Refining a nanobody against a peptidase M15A domain protein

The starting design is a nanobody that lies across several strands and loops of its target, a peptidase M15A C-terminal domain-containing protein.

Starting nanobody: QVQLQESGGGLVQAGGSLRLSCAASGNILSLYINGWYRQAPGKEREFVAAINFLGATKYADSVKGRFTISRDNAKNTVYLQMNSLKPEDTAVYYCASDFGRYWGQGTQVTVSS

Target: MLITPHFTLDEMTVSQLAAREGFDNAPPLEARANLQLLCGALEQVRALFDAPIIISSGYRSERVNRLIGGASDSQHVQGLAADFTVIEVSPRETVRRISKSAVPFDQLILEFDRWVHLSVTRGTPRRQVLTMRKGSGYLAGLQ

Predicted starting complex, target first:
Amino acid sequence: MLITPHFTLDEMTVSQLAAREGFDNAPPLEARANLQLLCGALEQVRALFDAPIIISSGYRSERVNRLIGGASDSQHVQGLAADFTVIEVSPRETVRRISKSAVPFDQLILEFDRWVHLSVTRGTPRRQVLTMRKGSGYLAGLQ
Amino acid sequence: QVQLQESGGGLVQAGGSLRLSCAASGNILSLYINGWYRQAPGKEREFVAAINFLGATKYADSVKGRFTISRDNAKNTVYLQMNSLKPEDTAVYYCASDFGRYWGQGTQVTVSS
């Protein structure tokens, strides 16, 4: 089931934890609507790099989010955030180019030099760029 | 220098199966996306499948449901299980690491009708 031309509901709701533990990670209607907005931004990312995107985490139910230790106010719980990588583009370079582009985002985070977290909002976007490292936590900007 | 080495290619009848392996020699830099690409004669290299270190996978539409990428962390080896092979799958298959910085030599897969 396509949300947008390159992103399916299945990949945006994938949870290996939920599958392994035998419960679902189905988004409620509000999160489904938010996934449309998020995937619109992800289509712009895909176009920016002209390369496929591997989604590691999109929507997380409150249960999935709690079990992986996510923040209680995580935008993943609302269907407004994705963790991803771009084929043949490093996560650092991905953040660098998105941050200088017209791609809409609320938060853009380089996480552990391993993946990118991008969130969107229906309100006024912060366009906040962060770097997450073990030990130091969140750092302002692309570090 | 790091070398990626593919194995498991060969000649197979249509409908058959092959399993490709990719392992690194020397200094292993397998902290990045490991992917499979292929190049048929006279065509550009195309994406086939990728797996990242979070275990998420992506497939080209032409291979979805027939090919499976997997990773054995203990052996630091990435595999491509290819089922229901078609003549259109004939190509040299390459593995790649470190966001395309390291590439293997390629292994020939030939699917006869």

Numbering runs sequentially along each chain, not by an antibody scheme. The binder's I33 and F47 rest on the target's I54 and I87, respectively, and its Y37 hydrogen-bonds to target E88. In CDR2, binder N52 hydrogen-bonds to target S56 and T85, binder F53 and L54 meet target W115, and binder K58 forms a salt bridge with target E11. In CDR3, F99 lies along the target's E88–P91 loop. All structures and binding effects here are judged from computer predictions, not measured.

1. Is there any binding benefit from giving the binder F53L/A56G/T57D/F99M? None; it is predicted to be a severe liability. The mutant gives up the rings that lay against target R114, W115 and the E88–P91 loop. Losing that packing may matter, but no reliable bound structure emerges to show which replacement is responsible.

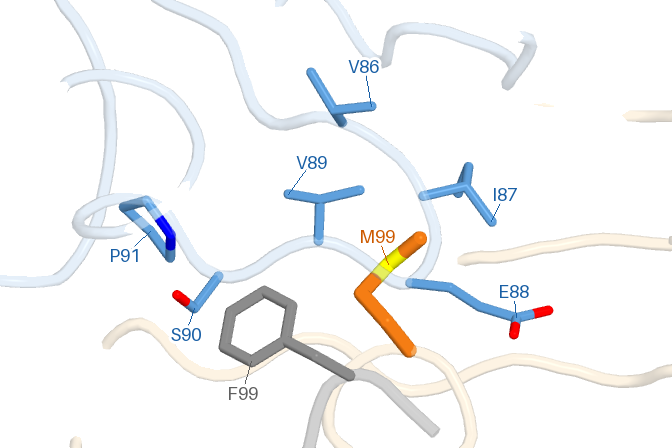
F99M laid onto the earlier pose beside target V86–P91, with the old side chain gray, the new one orange and target residues blue. Each close-up shows one of several predicted models, with close polar atoms joined by dashes; the text goes by what most predictions agree on, which may be fewer bonds.

2. Is binding preserved, improved or reduced following A50G/F53P/L54E/F99Y? Improved, the prediction says, and this becomes the running best. Binder E54 keeps leucine's packing on target S56 and W115 while adding a hydrogen bond to that serine, and binder Y99 covers the same loop as phenylalanine. Binder G50 stays marginal, and P53 only grazes target R114. The new polar contact may help, though no replacement is tested alone.

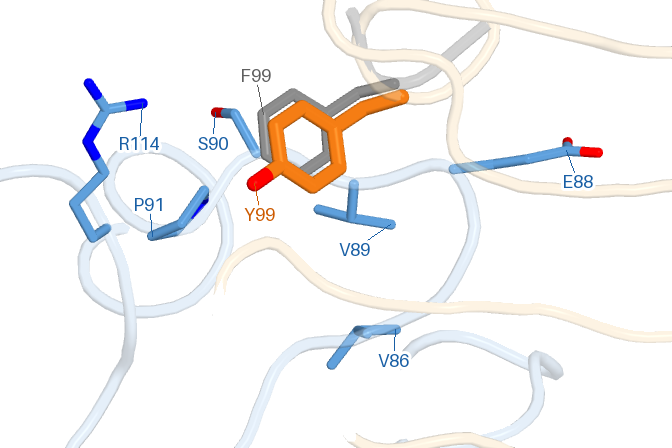
F99Y beside target V86, E88–P91 and R114.

3. Were the binder to carry N52D/P53G/Y99N/G100T, how would it fare against the running best? Far worse in the prediction, with no dependable placement. Asparagine cannot match the broad face that binder Y99 offers the target loop, and aspartate brings charge to a position touching the target's nonpolar I54. Either could contribute.

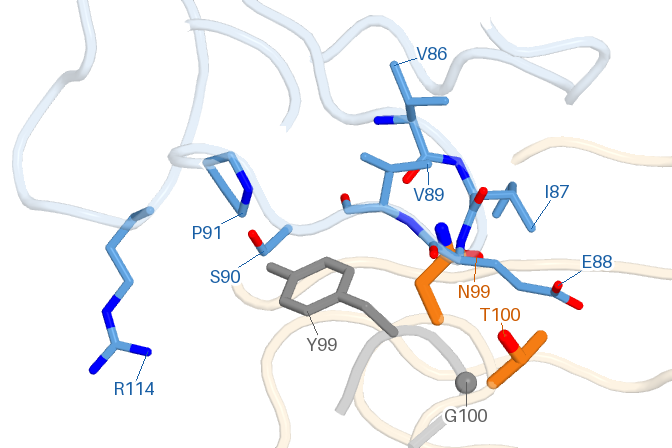
Y99N/G100T laid onto the earlier pose near target V86–P91 and R114.

4. Does N52T/Y99F strengthen binding? No, predicted binding gets weaker. Binder T52 still touches target I54 but loses asparagine's contacts with target S56 and T85, and binder E54 slips off target W115. Binder F99 keeps the loop contacts and adds target T85, so any cost of removing the hydroxyl is unclear.

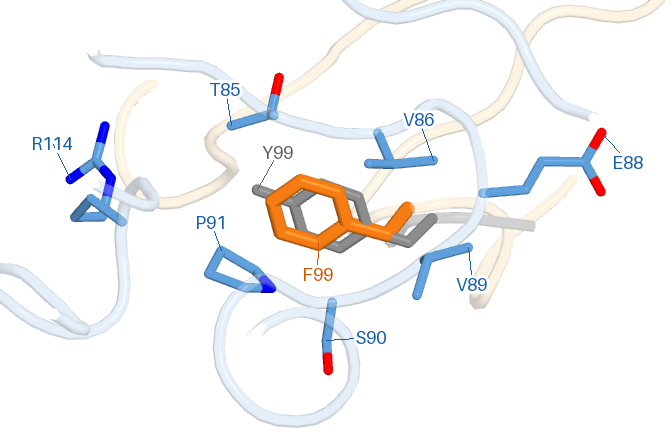
Y99F beside target T85, V86 and E88–P91.

5. Does G35A/N52V make this a weaker binder? No, a stronger one by prediction, and both replacements are carried forward. Alanine's methyl group in CDR1 reaches target I87, where glycine made no lasting contact. Binder V52 gives up the hydrogen bond to target S56 but stays on target I54. Binder I33 now meets both target isoleucines, suggesting a better hydrophobic fit.

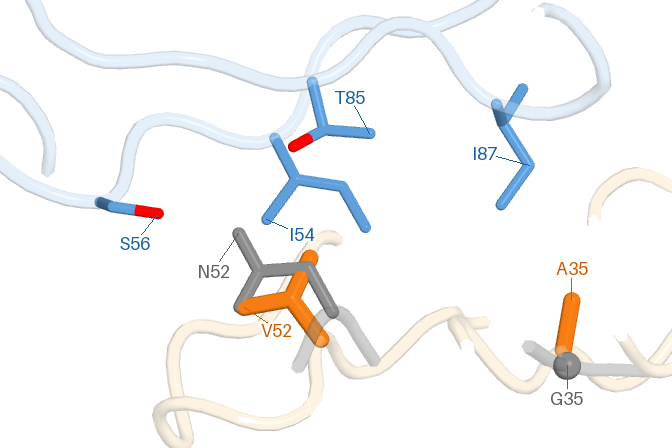
G35A/N52V with target I54, S56, T85 and I87.

6. Assuming the L31I/A35G/V52N/Y99F mutant were built, would it beat the running best? Probably not; it is expected to fall short. Binder N52 again hydrogen-bonds to target S56 and T85, but binder positions 33 and 35 lose their hold on the target's isoleucines, and position 31 loses a backbone hydrogen bond to target R114. The restored bonds apparently cannot compensate.

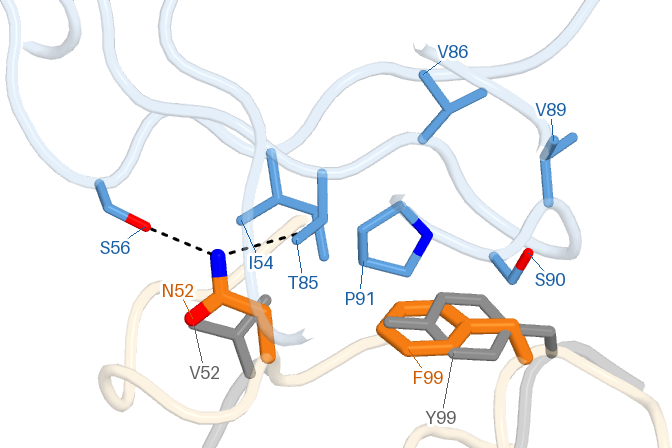
V52N/Y99F with target I54, S56, T85 and V89–P91.

7. Does L31I/I33T/K58E/Y99D bring any binding benefit? None; the predicted penalty is large, and no convincing complex forms. Binder K58 paired with target E11, so glutamate there would set like charges together. The binder also loses nonpolar surface at 33 and its ring at 99, leaving several plausible causes.

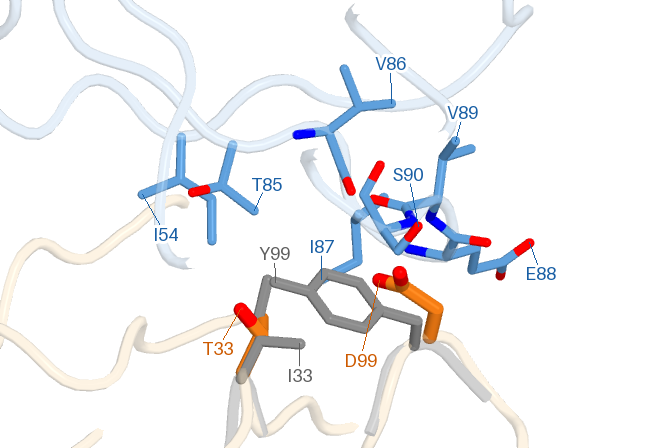
I33T/Y99D laid onto the earlier pose near target I54 and T85–S90.

8. Is binding preserved, improved or reduced after A35S/I51M/T57E/Y99H? Sharply reduced, as computed. The binder's more polar S35 loses alanine's contact with target I87, while its M51 and E57 remain peripheral. Binder H99 keeps the loop packing and hydrogen-bonds to the backbone of target V86 and V89, but leaves target T85. Again, added hydrogen bonds seem not to repay lost packing.

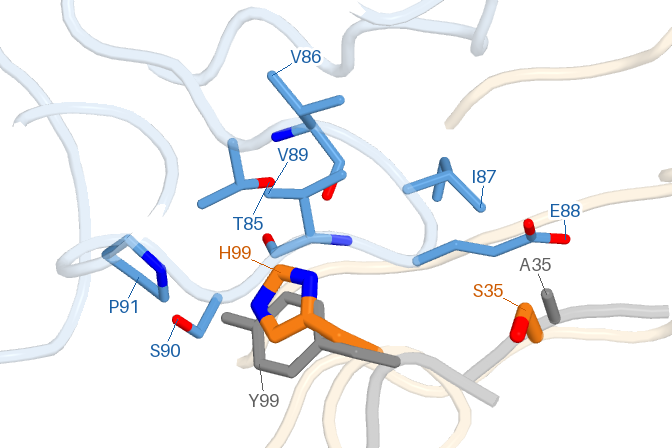
A35S/Y99H beside target T85–P91.

9. How would a binder carrying I51F/Y99F compare with the running best? It is predicted to fare far worse, with no trustworthy pose. Binder I51 only brushed target I54, and phenylalanine at 99 has packed on the target loop before, so contacts do not explain the size of the drop.

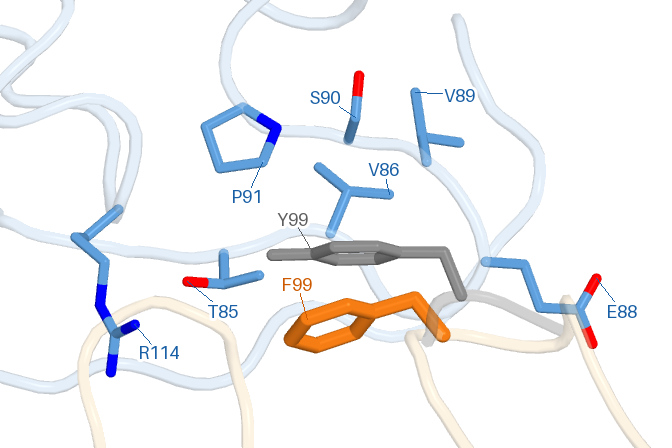
Y99F laid onto the earlier pose near target T85, V86 and E88–P91.

10. Does L31Y/E54Y tighten the binder's hold? No, modelled binding weakens. Binder position 31 keeps its backbone hydrogen bond to target R114. Binder Y54 makes a backbone hydrogen bond to target Q16 but loses glutamate's salt bridge to target R114 and packing on W115, suggesting that an acid suits this spot better.

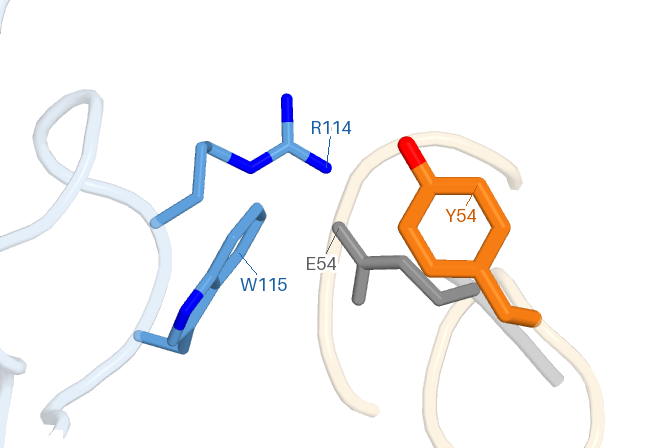
E54Y beside target R114 and W115.

11. Does L31D/E54Q/K58Y/Y99S weaken the binder? Yes, greatly, in a prediction that cannot settle on a pose. The replacements remove the charges that paired with target R114 and E11, along with the ring against the target loop. Their separate costs are unknown.

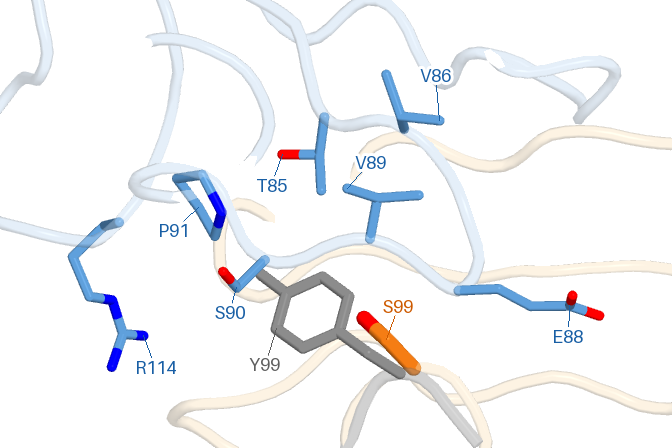
Y99S laid onto the earlier pose near target T85, E88–P91 and R114.

12. If built, would E54D/A56I outdo the running best? Probably not; it is expected to fall far short, and its placement is uncertain. Aspartate keeps the charge but may be too short to reach target R114, while branched isoleucine may crowd target S56, where alanine fitted.

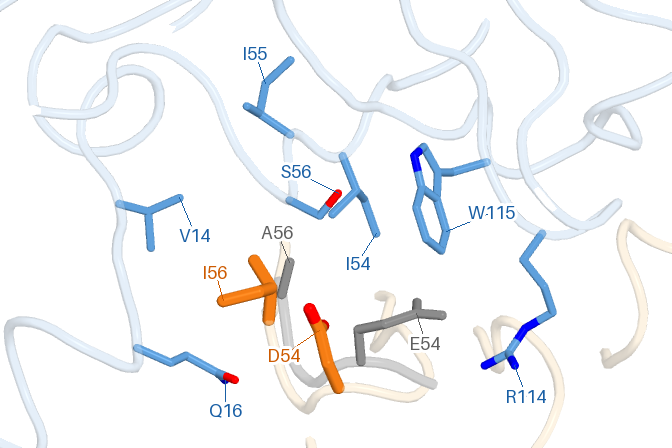
E54D/A56I with target Q16, I54–S56, R114 and W115.

13. Is anything gained from I33P/A56N? Yes, a large predicted benefit, making this the running best. Binder N56 extends alanine's contact with target S56 to the neighboring I55. Binder P33 leaves target I54 but stays on I87. Wider contact and a stiffer CDR1 backbone could both help, though their shares cannot be separated.

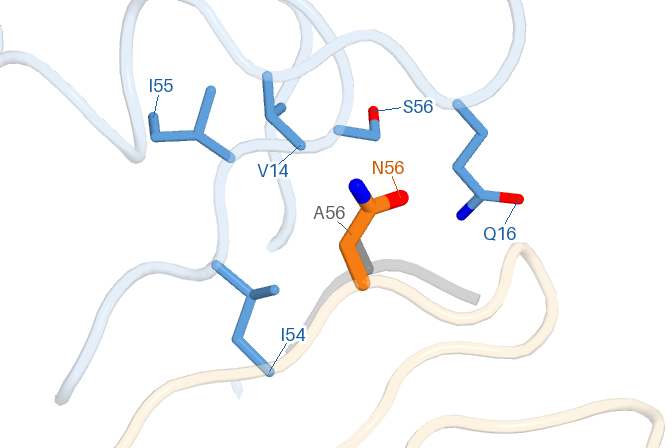
A56N with target V14, Q16 and I54–S56.

14. Does I51Y/P53Q preserve, improve or reduce binding? It reduces predicted binding severely, leaving no credible complex. Binder I51 and P53 only skimmed target I54 and R114, respectively, so lost contacts explain little. They may instead support the shape of CDR2.

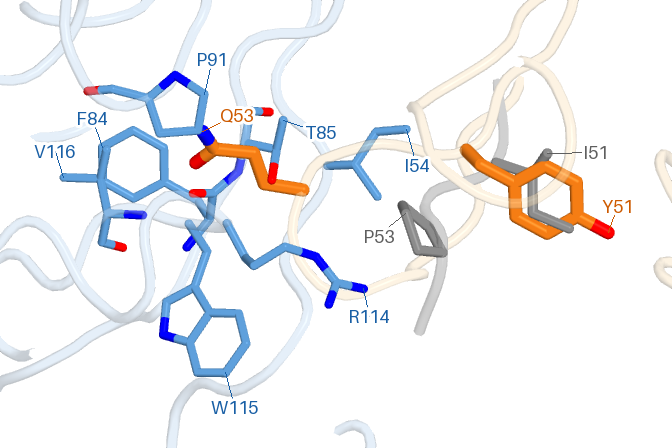
I51Y/P53Q laid onto the earlier pose near target I54, T85, R114 and W115.

15. With T57G/Y99S, how would the binder fare against the running best? Much worse, by prediction. Binder position 57 stays marginal. Binder S99 touches target V89 and hydrogen-bonds to its backbone, but abandons target T85, E88, S90 and P91. Serine is probably too small to span this surface, although glycine may also loosen CDR2.

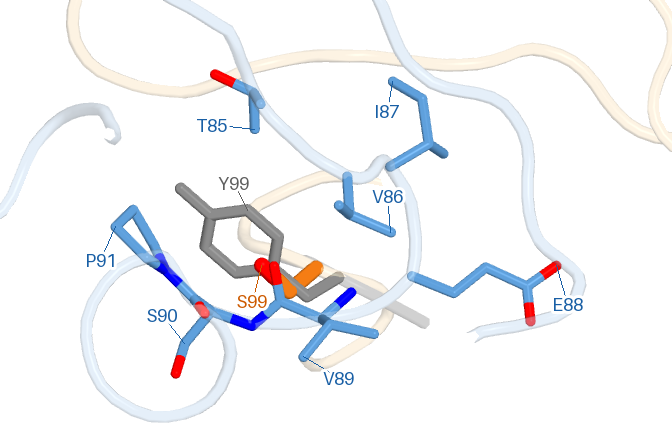
Y99S beside target T85–P91.

16. Does I51K/E54N strengthen binding? No, computed binding is weaker. Binder K51 remains peripheral. The binder's neutral N54 hydrogen-bonds to the backbone of target S56 but loses the salt bridge to target R114 and contact with W115. Binder N56 also trades packing for hydrogen bonds. The missing charge is a plausible cause.

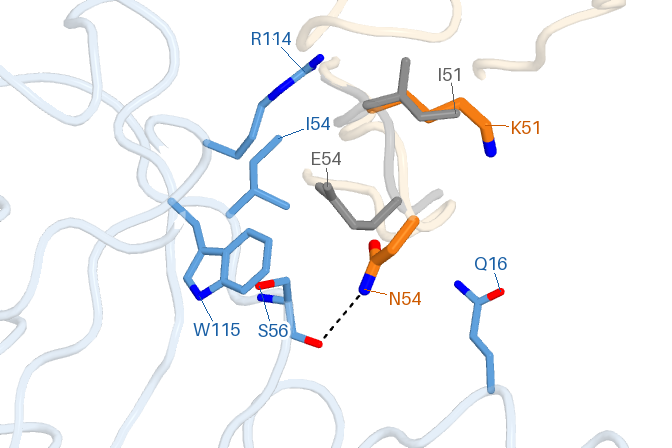
I51K/E54N with target Q16, I54, S56, R114 and W115.

17. Does P33R/P53I/G55Q/T57S make a weaker binder? Yes, far weaker as modelled, with no reliable pose. Arginine brings bulk and charge to a position that rested on target I87. Replacing two prolines and a glycine may also reshape the binder's loops.

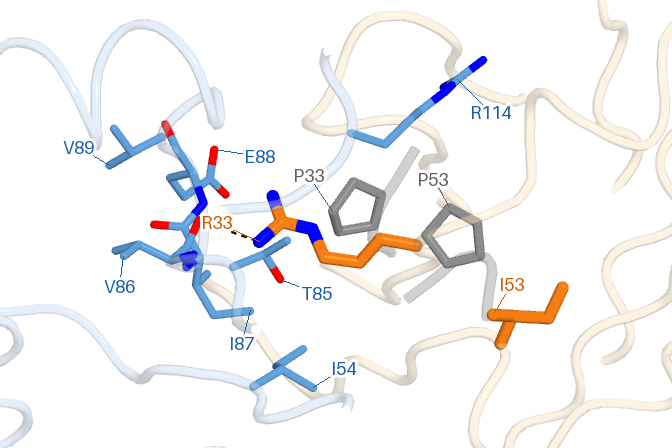
P33R/P53I with target I54, T85–V89 and R114.

18. Would P53L/N56I, if made, beat the running best? Probably not; it is predicted to fall far behind and cannot be placed with confidence. Isoleucine may fit poorly where asparagine met target I55 and S56, and leucine removes proline's restraint on CDR2.

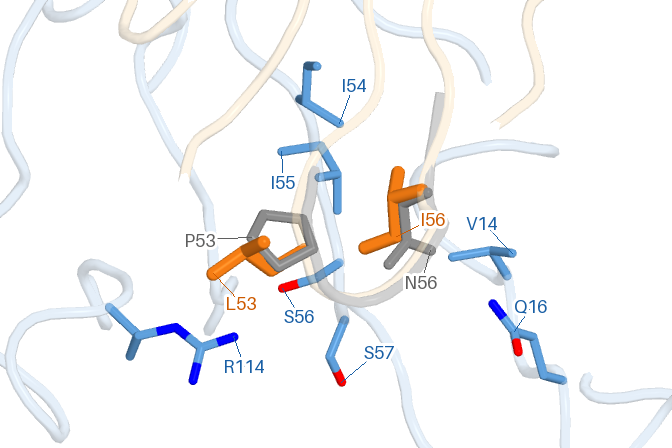
P53L/N56I laid onto the earlier pose near target Q16, I54–S57 and R114.

The best design overall is mutant 13, predicted to bind far better than the start through a confidently modelled interface. It carries I33P/G35A/A50G/N52V/F53P/L54E/A56N/F99Y.

Final nanobody: QVQLQESGGGLVQAGGSLRLSCAASGNILSLYPNAWYRQAPGKEREFVAGIVPEGNTKYADSVKGRFTISRDNAKNTVYLQMNSLKPEDTAVYYCASDYGRYWGQGTQVTVSS

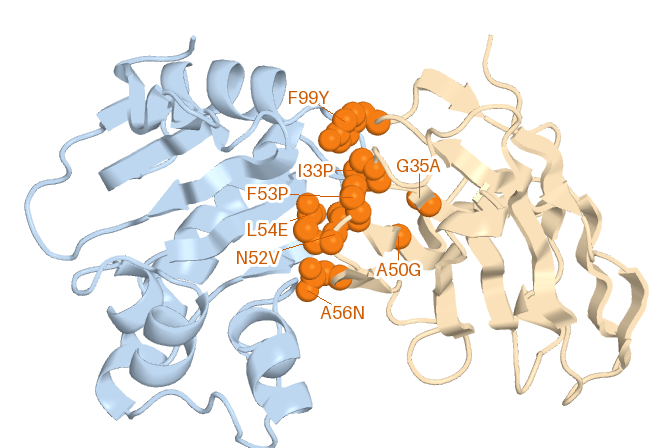
The final complex, with the target pale blue, the binder pale orange and side chains that differ from the start as orange spheres.

Because replacements always come in groups, preferences at single positions are inferences. The predictions favor compact nonpolar side chains over the target's isoleucines: binder P33 and A35 on target I87, and binder V52 on target I54. From the binder's framework, F47 also covers target I87, and Y37 hydrogen-bonds to target E88. Around this core, they favor glutamate at binder 54 for target R114 and W115, lysine at binder 58 for target E11, asparagine at binder 56 against target I55 and S56, and tyrosine at binder 99 across target T85 and the E88–P91 loop. They disfavor mutants that remove those charges, shrink the ring at 99, put isoleucine at 56, make 33 or 35 polar, or replace the binder's I51 or P53. Extra hydrogen bonds gained at the expense of packing or a salt bridge do not appear to pay.